Researcher: The target is arsenate reductase from Bdellovibrionales.

Target sequence: MWTIYHNPKCSKSREALALLQSHSSDVHVIEYLKDAPTVDELKDLIRHLQGPASALVRTKEDLYQELQFDLGSEEQIVTNLSQYPQLLERPIVIKSEVSPQHIARIAVVARPVELILPLLQSESSSST

Starting minibinder: SQRDRRLAAALLEDPAEVESEEKREARSRFAKRYFREEYRRTGNPELIRLFHYYDYVRNGRVYDPETTPPMTEEEFLRMLQ

This is the structural model for those sequences.
Amino acid sequence: MWTIYHNPKCSKSREALALLQSHSSDVHVIEYLKDAPTVDELKDLIRHLQGPASALVRTKEDLYQELQFDLGSEEQIVTNLSQYPQLLERPIVIKSEVSPQHIARIAVVARPVELILPLLQSESSSST
Amino acid sequence: SQRDRRLAAALLEDPAEVESEEKREARSRFAKRYFREEYRRTGNPELIRLFHYYDYVRNGRVYDPETTPPMTEEEFLRMLQ
């Protein structure tokens, strides 16, 4: 199962969605500007993110330049991103493997979109 | 790493602009290296199909599984040179 935090006005977000949809029919699209992620969702995202939590923050936004919250603080990141979803970097791509006993997640900020490629190659080319 | 963060920052500076030819070539080189190395390591034919999808998306083309001929291994290897 795939999840993408998507902004239709962003070309890199559109490229990522197109790549996921050509690979899978099971893509859950979150337009995060309409449906902001909660603090708990952001904490879970950070737990599975390949890279630092600071990669989730669009630091060139005027709002970030005003707030200047601590990018070394996960709590400040999740609090501000949940309140100001325009600060969320996009696209974010999440691969979820669900079993009766386990959910395995890997998340990437897909900038550039090629960072998705290793996730599309299923390590489960081995059968379960 | 500091180097990975600098590369990420450089790539993030053009979110809505027309992509430069240099950046497009860098992305192409990255993708080709990834597919070449993984195919050499695993021999997984799924990589041929994935590369085909990626190539279509990169060029703004629509992949149609009913009408798009599968990429052959020969074509795949030739494109990765």
């Amino acid at each position: 199962m795939w999840t993408i935090y998507h902004n239709p006005k962003c070309s890199k977000s559109r490229e990522a969605l197109a790549l996921l949809q050509s690979h899978s029919s099971d893509v859950h699209v979150i337009e995060y500007l309409k449906d902001a992620p909660t603090v708990d969702e952001l904490k879970d995202l950070i737990r599975h993110l390949q890279g630092p939590a600071s990669a989730l923050v669009r630091t060139k936004e005027d709002l970030y330049q005003e707030l200047q919250f601590d990018l070394g603080s996960e709590e400040q990141i999740v609090t501000n991103l949940s309140q100001y979803p325009q600060l969320l970097e996009r696209p974010i791509v999440i691969k979820s493997e669900v079993s009766p006993q386990h959910i395995a997640r890997i998340a990437v900020v897909a900038r550039p979109v090629e960072l998705i490629l290793p996730l599309l190659q299923s390590e489960s080319s081995s059968s379960t | 790493s500091q180097r990975d963060r600098r590369l990420a920052a450089a790539l993030l500076e053009d979110p809505a602009e027309v992509e430069s030819e240099e950046k497009r070539e860098a992305r192409s080189r990255f993708a080709k290296r990834y597919f070449r190395e993984e195919y050499r390591r695993t021999g997984n034919p799924e990589l041929i199909r994935l590369f085909h999808y990626y190539d279509y998306v990169r060029n703004g083309r629509v992949y149609d599984p009913e009408t798009t001929p599968p990429m052959t291994e020969e074509e795949f290897l030739r494109m990765l040179q």

Modeller: All structures and binding outcomes here are computed predictions, not measurements.

Researcher: The first trial is E38I, in binder helix 2, where the glutamate hydrogen-bonds to target Q121. What happens?

Modeller: It is predicted to impair binding, so the start remains the working design. No reliable pose emerges, though isoleucine's inability to form that hydrogen bond may contribute.

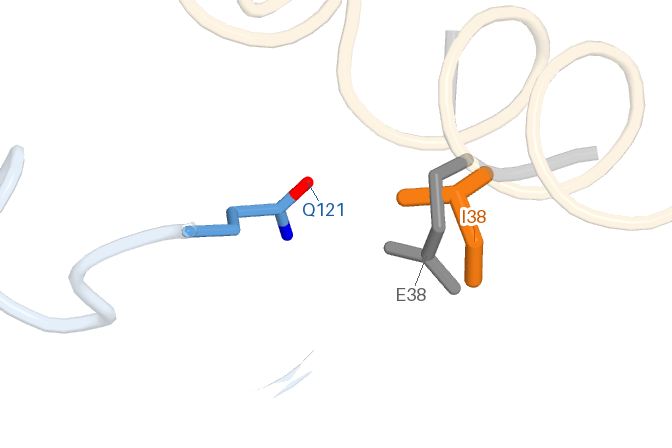
E38I is overlaid on the earlier pose beside target Q121, with the old side chain gray, the new one orange and target residues blue. The close-ups each come from a single predicted structure, whose polar contacts are dashed; the text follows the consensus of the predictions, so the two can differ.

Researcher: What about E17D, at a binder loop position with no steady target contact?

Modeller: The modelled interaction gets stronger, and this becomes the working design. D17 forms salt bridges with target K12 and R111, and its backbone hydrogen-bonds to K12. Binder Y53 also gains a hydrogen bond to the backbone of target S22. The shorter side chain probably positions its negative charge better against this basic patch.

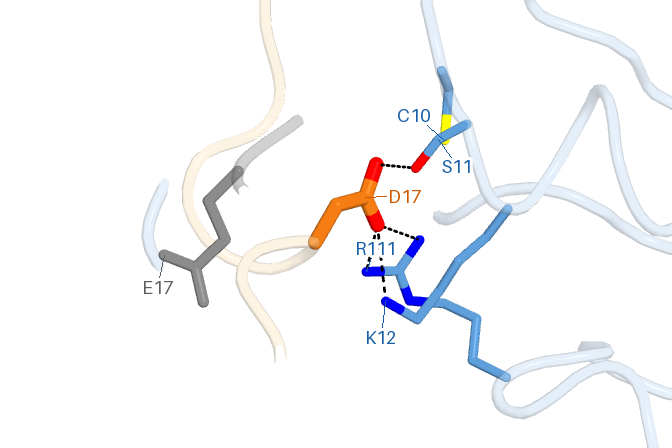
E17D is shown with target C10, S11, K12 and R111, the old binder overlaid on the new pose.

Researcher: Besides that hydrogen bond, Y53 in binder helix 3 rests against target S22 and H23. How does Y53M fare?

Modeller: It brings a large predicted gain and is carried forward. M53 keeps both packing partners without the hydrogen bond. Binder E46 now bonds to the backbone of target S122, and binder L50 reaches target Q121, while binder D17 loses its salt bridge to target K12. Flexible methionine may let the helix settle more snugly.

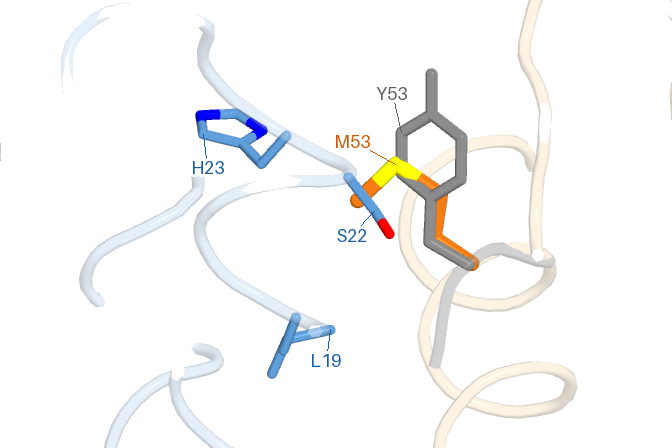
Y53M is shown with target L19, S22 and H23.

Researcher: Next come Y34V and F35L in helix 2, with L47T in helix 3. Binder Y34 lies against target L117 and P118 and hydrogen-bonds to Q121; binder F35 and L47 touch target L117 and Q121, respectively.

Modeller: The modelled interaction gets much weaker. V34 has no steady contact, L35 only grazes the target, and T47 hydrogen-bonds to target Q121. Binder E38, E46 and R58 lose polar contacts too. Removing two aromatic rings probably uncovers target L117, but no single substitution can be blamed.

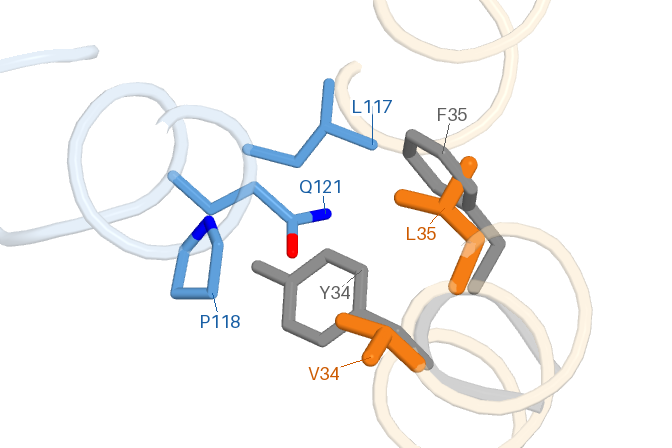
Y34V and F35L appear beside target L117, P118 and Q121.

Researcher: And M53I, replacing the methionine that meets target S22 and H23?

Modeller: That is a predicted loss, so methionine stays. I53 keeps target S22 but loses H23. Binder L50 picks up target L117, while the bridge from binder R58 to target E114 disappears. Hydrophobicity alone seems insufficient, and branched isoleucine may lack methionine's reach and flexibility.

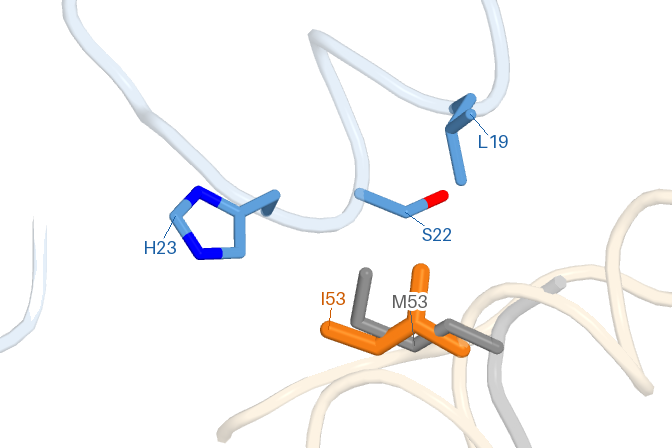
M53I is shown with target L19, S22 and H23.

Researcher: What does Y34S do alone, removing the tyrosine from target L117, P118 and Q121?

Modeller: It is predicted to be very harmful. The binder cannot be placed with confidence, so its contacts are unknown. Serine keeps a hydroxyl but is presumably too small to cover the nonpolar patch while reaching target Q121.

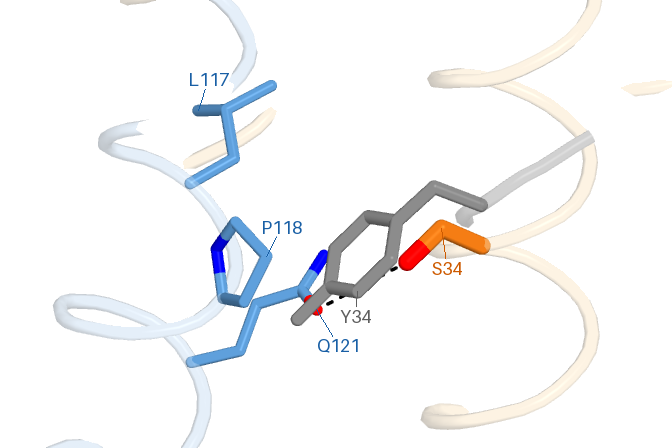
Y34S appears beside target L117, P118 and Q121.

Researcher: R27, in binder helix 2, forms salt bridges with target E15 and E114 and leans on P112 and E114. What about R27K?

Modeller: The modelled interaction weakens. Lysine preserves the packing but makes neither bridge, and sits near the like charge of target K12. Binder R58 also loses its bridge. Arginine's broad charged group probably spans the two acids better.

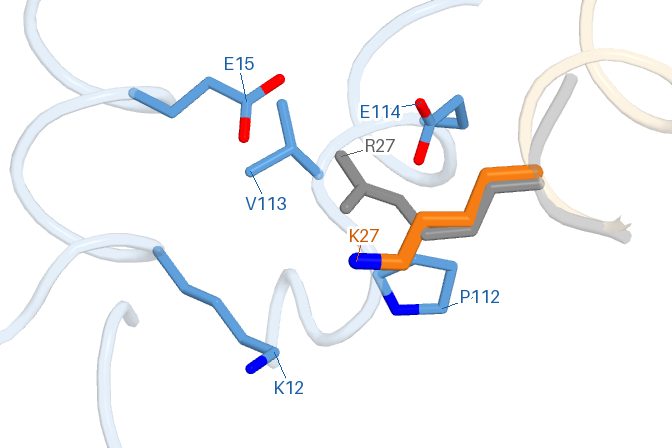
R27K is shown among target K12, E15, P112, V113 and E114.

Researcher: Suppose R27A replaces that same arginine, alongside L50V and R58V in helix 3. Binder L50 touches target L120 and Q121, and binder R58 pairs with target E114.

Modeller: Together they are predicted to impair binding. A27 still meets target P112 and E114, but both valines make only glancing contact. The arginines' salt bridges go, as do hydrogen bonds from binder E38 and E46. A new bridge from binder E19 to target K12 apparently cannot compensate, though each substitution's share is unclear.

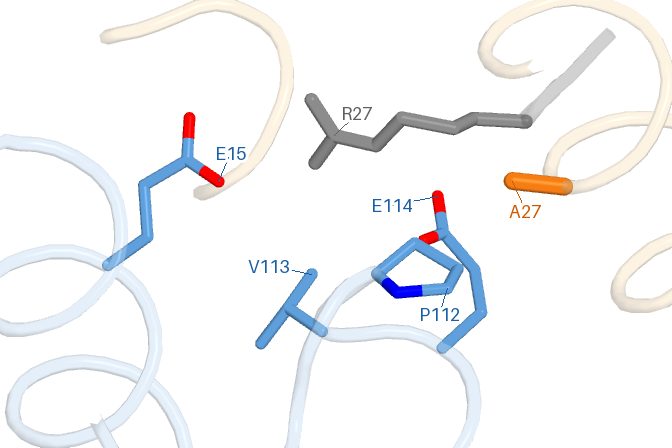
R27A is shown with target E15, P112, V113 and E114.

Researcher: How about F30R, V57I and R58M? Binder F30, in helix 2, and R58 both contact target E114, while V57, in helix 3, sits against target A18 and L19.

Modeller: The predicted loss is large. R30 only brushes target P112 and E114. I57 keeps its partners and adds target E15, which M58 also touches in place of the salt bridge. Losing phenylalanine's packing or crowding position 57 could matter, but the trial cannot separate them.

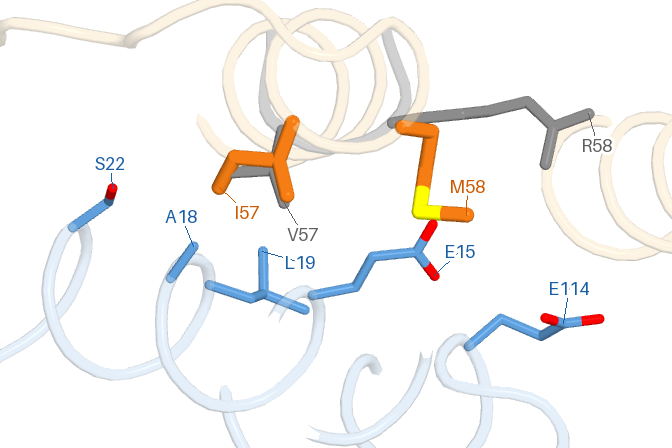
V57I and R58M appear with target E15, A18, L19, S22 and E114.

Researcher: Back at the glutamate that hydrogen-bonds to target Q121, what does E38Q do?

Modeller: It is predicted to be harmless, with no advantage, so E38 stays. Glutamine keeps the bond, suggesting that a suitable polar group matters more here than negative charge.

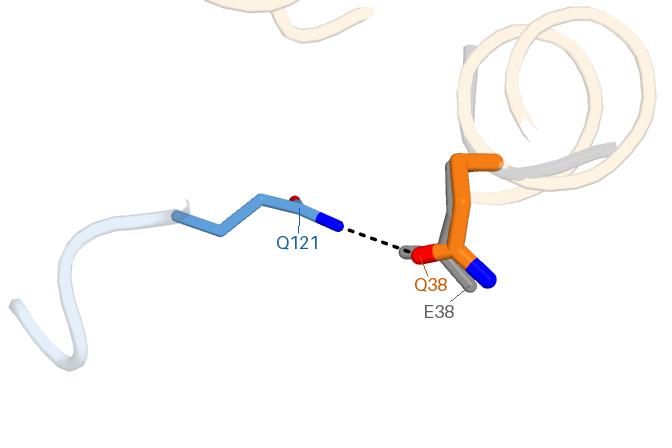
E38Q is shown beside target Q121.

Researcher: And E38K, replacing the same hydrogen-bonding glutamate?

Modeller: This one is predicted to be harmful. Lysine lies against target Q121 and forms a salt bridge with target E123, but loses the hydrogen bond. With the isoleucine and glutamine results, this suggests a preference for glutamate-like shape and polarity.

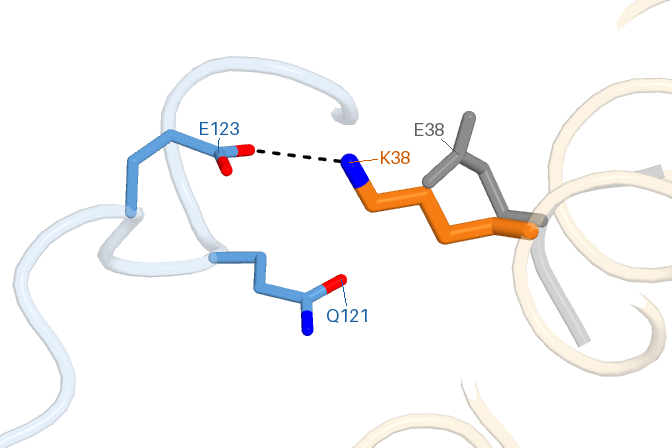
E38K appears with target Q121 and E123.

Researcher: In the working design, binder D17 touches target C10, bonds through its backbone to target K12, and pairs with target R90 and R111. What follows from D17L?

Modeller: It is predicted to impair binding severely. Leucine holds no steady contact, and binder D14 loses its bridge to the target's R58. Binder E46 and L50 lose contacts too. A nonpolar residue probably cannot anchor the loop among these arginines.

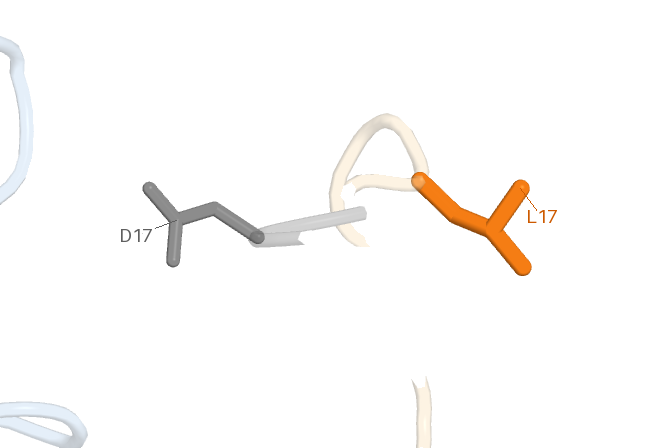
D17L is shown with the old binder overlaid on the new pose and no target residue near enough to draw.

Researcher: What about L47S, where the leucine rests on target Q121?

Modeller: Predicted binding is essentially unchanged, and L47 is retained. Serine hydrogen-bonds to target Q121, perhaps offsetting the lost packing. Binder E38 and E46 lose their hydrogen bonds, so neither bond appears indispensable.

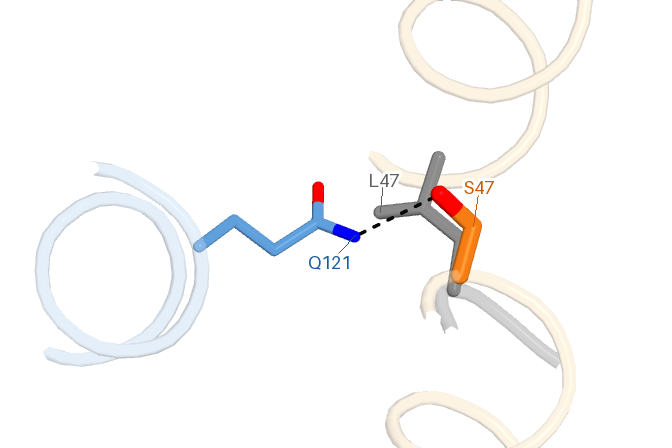
L47S is shown beside target Q121.

Researcher: Now take Y34T, L50H and V57R together. The original residues contact the target at L117, P118 and Q121, at L120 and Q121, and at A18 and L19, respectively.

Modeller: The modelled interaction gets far weaker, with no trustworthy pose to inspect. All three put more polar residues against largely nonpolar surfaces, a plausible cause, though their individual effects are unresolved.

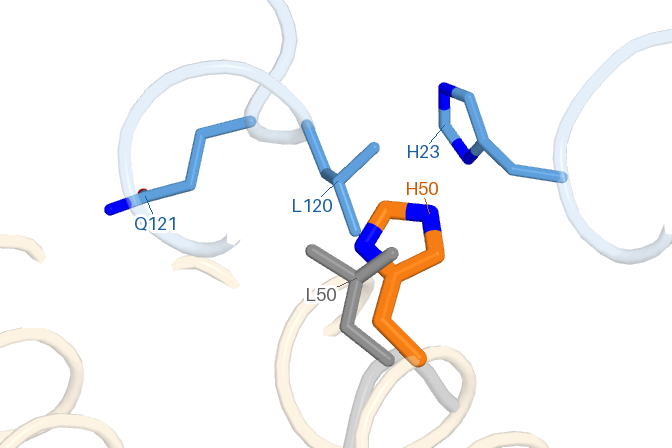
L50H is overlaid on the earlier pose beside target H23, L120 and Q121.

Researcher: Binder A31, in helix 2, only skims target E114 and L117. How does A31K turn out?

Modeller: It gives a large predicted loss. Lysine grazes target E114 without forming a salt bridge. Binder Y54 and R58 gain polar contacts with target E15, while binder E46 loses its hydrogen bond. These contacts do not explain so large an effect; there may be too little room for a long, charged side chain.

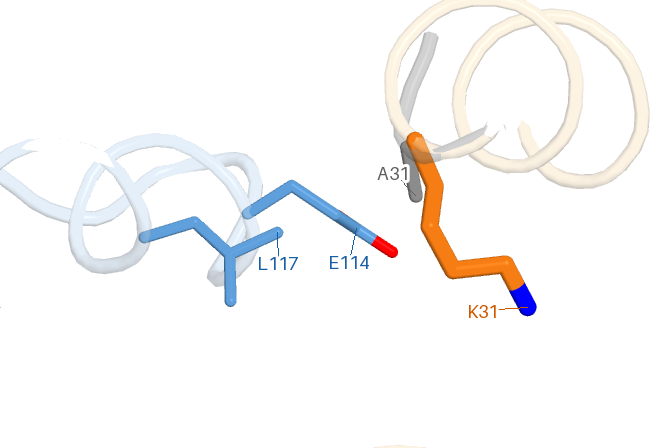
A31K appears with target E114 and L117.

Researcher: And A16E, in the binder loop, where alanine lightly touches target R111?

Modeller: The prediction is about the same, so A16 stays. Glutamate forms a salt bridge with the target's R58 but also approaches target E89, so attraction and repulsion may cancel.

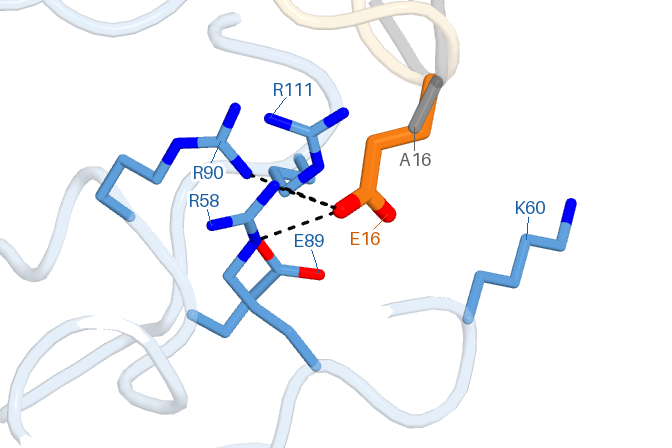
A16E is shown among target R58, K60, E89, R90 and R111.

Researcher: What about E25Q, S28F and R58F? Binder E25 and S28, in helix 2, have no steady target contact, while binder R58 bridges to target E114.

Modeller: The combination is predicted to improve binding and becomes the working design. Q25 and F28 still make no steady contact, and F58 only brushes target E15 and E114. The contacts do not explain the gain, and no substitution can take sole credit, but that salt bridge appears dispensable here.

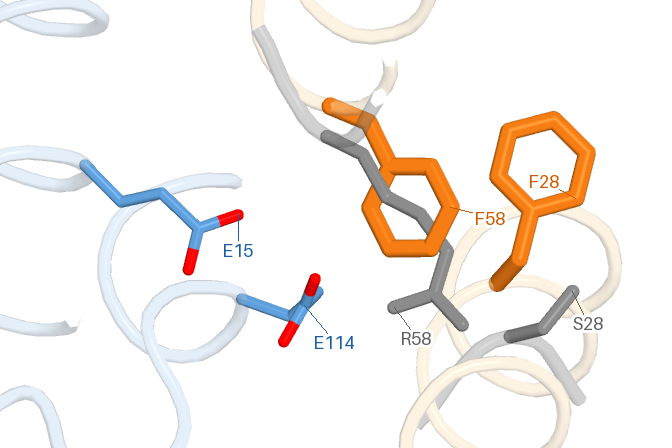
R58F and S28F are shown with target E15 and E114.

Researcher: Which design comes out best overall?

Modeller: The one carrying E17D, E25Q, S28F, Y53M and R58F. It is predicted to bind far better than the start, with a confidently modelled interface.

Final sequence: SQRDRRLAAALLEDPADVESEEKRQARFRFAKRYFREEYRRTGNPELIRLFHMYDYVFNGRVYDPETTPPMTEEEFLRMLQ

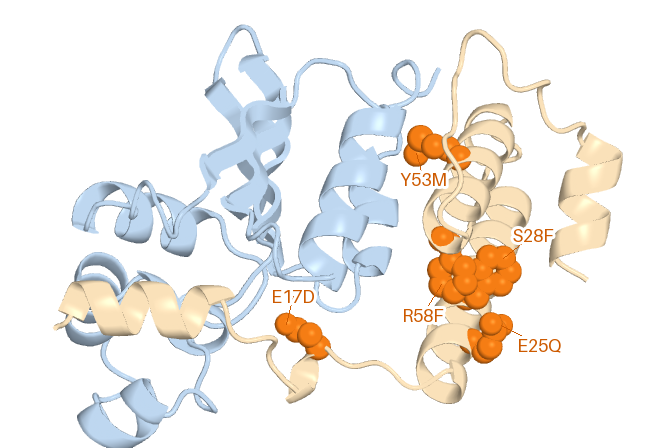
The whole final complex shows the target in pale blue and the binder in pale orange, with side chains that differ from the start as orange spheres.

Researcher: So what does this target want from a binder?

Modeller: The predictions favor an acidic binder loop, especially aspartate at 17 facing target R90 and R111, and arginine at binder position 27 to span target E15 and E114. They favor tyrosine at 34 over target L117 and P118, glutamate or glutamine at 38 beside target Q121, and flexible methionine at 53 against target L19, S22 and H23.

Binder F30, F35, L50 and V57 supply further packing, though they are varied only in groups, and binder Y54 contacts target L19, E114 and L117 but is never varied. Binder positions 16 and 47 look more tolerant, and 58 need not be charged.

The predictions argue against shrinking binder Y34, putting a nonpolar residue at 17 or 38, using isoleucine at 53, or placing lysine at 27, 31 or 38, even with a target acid nearby.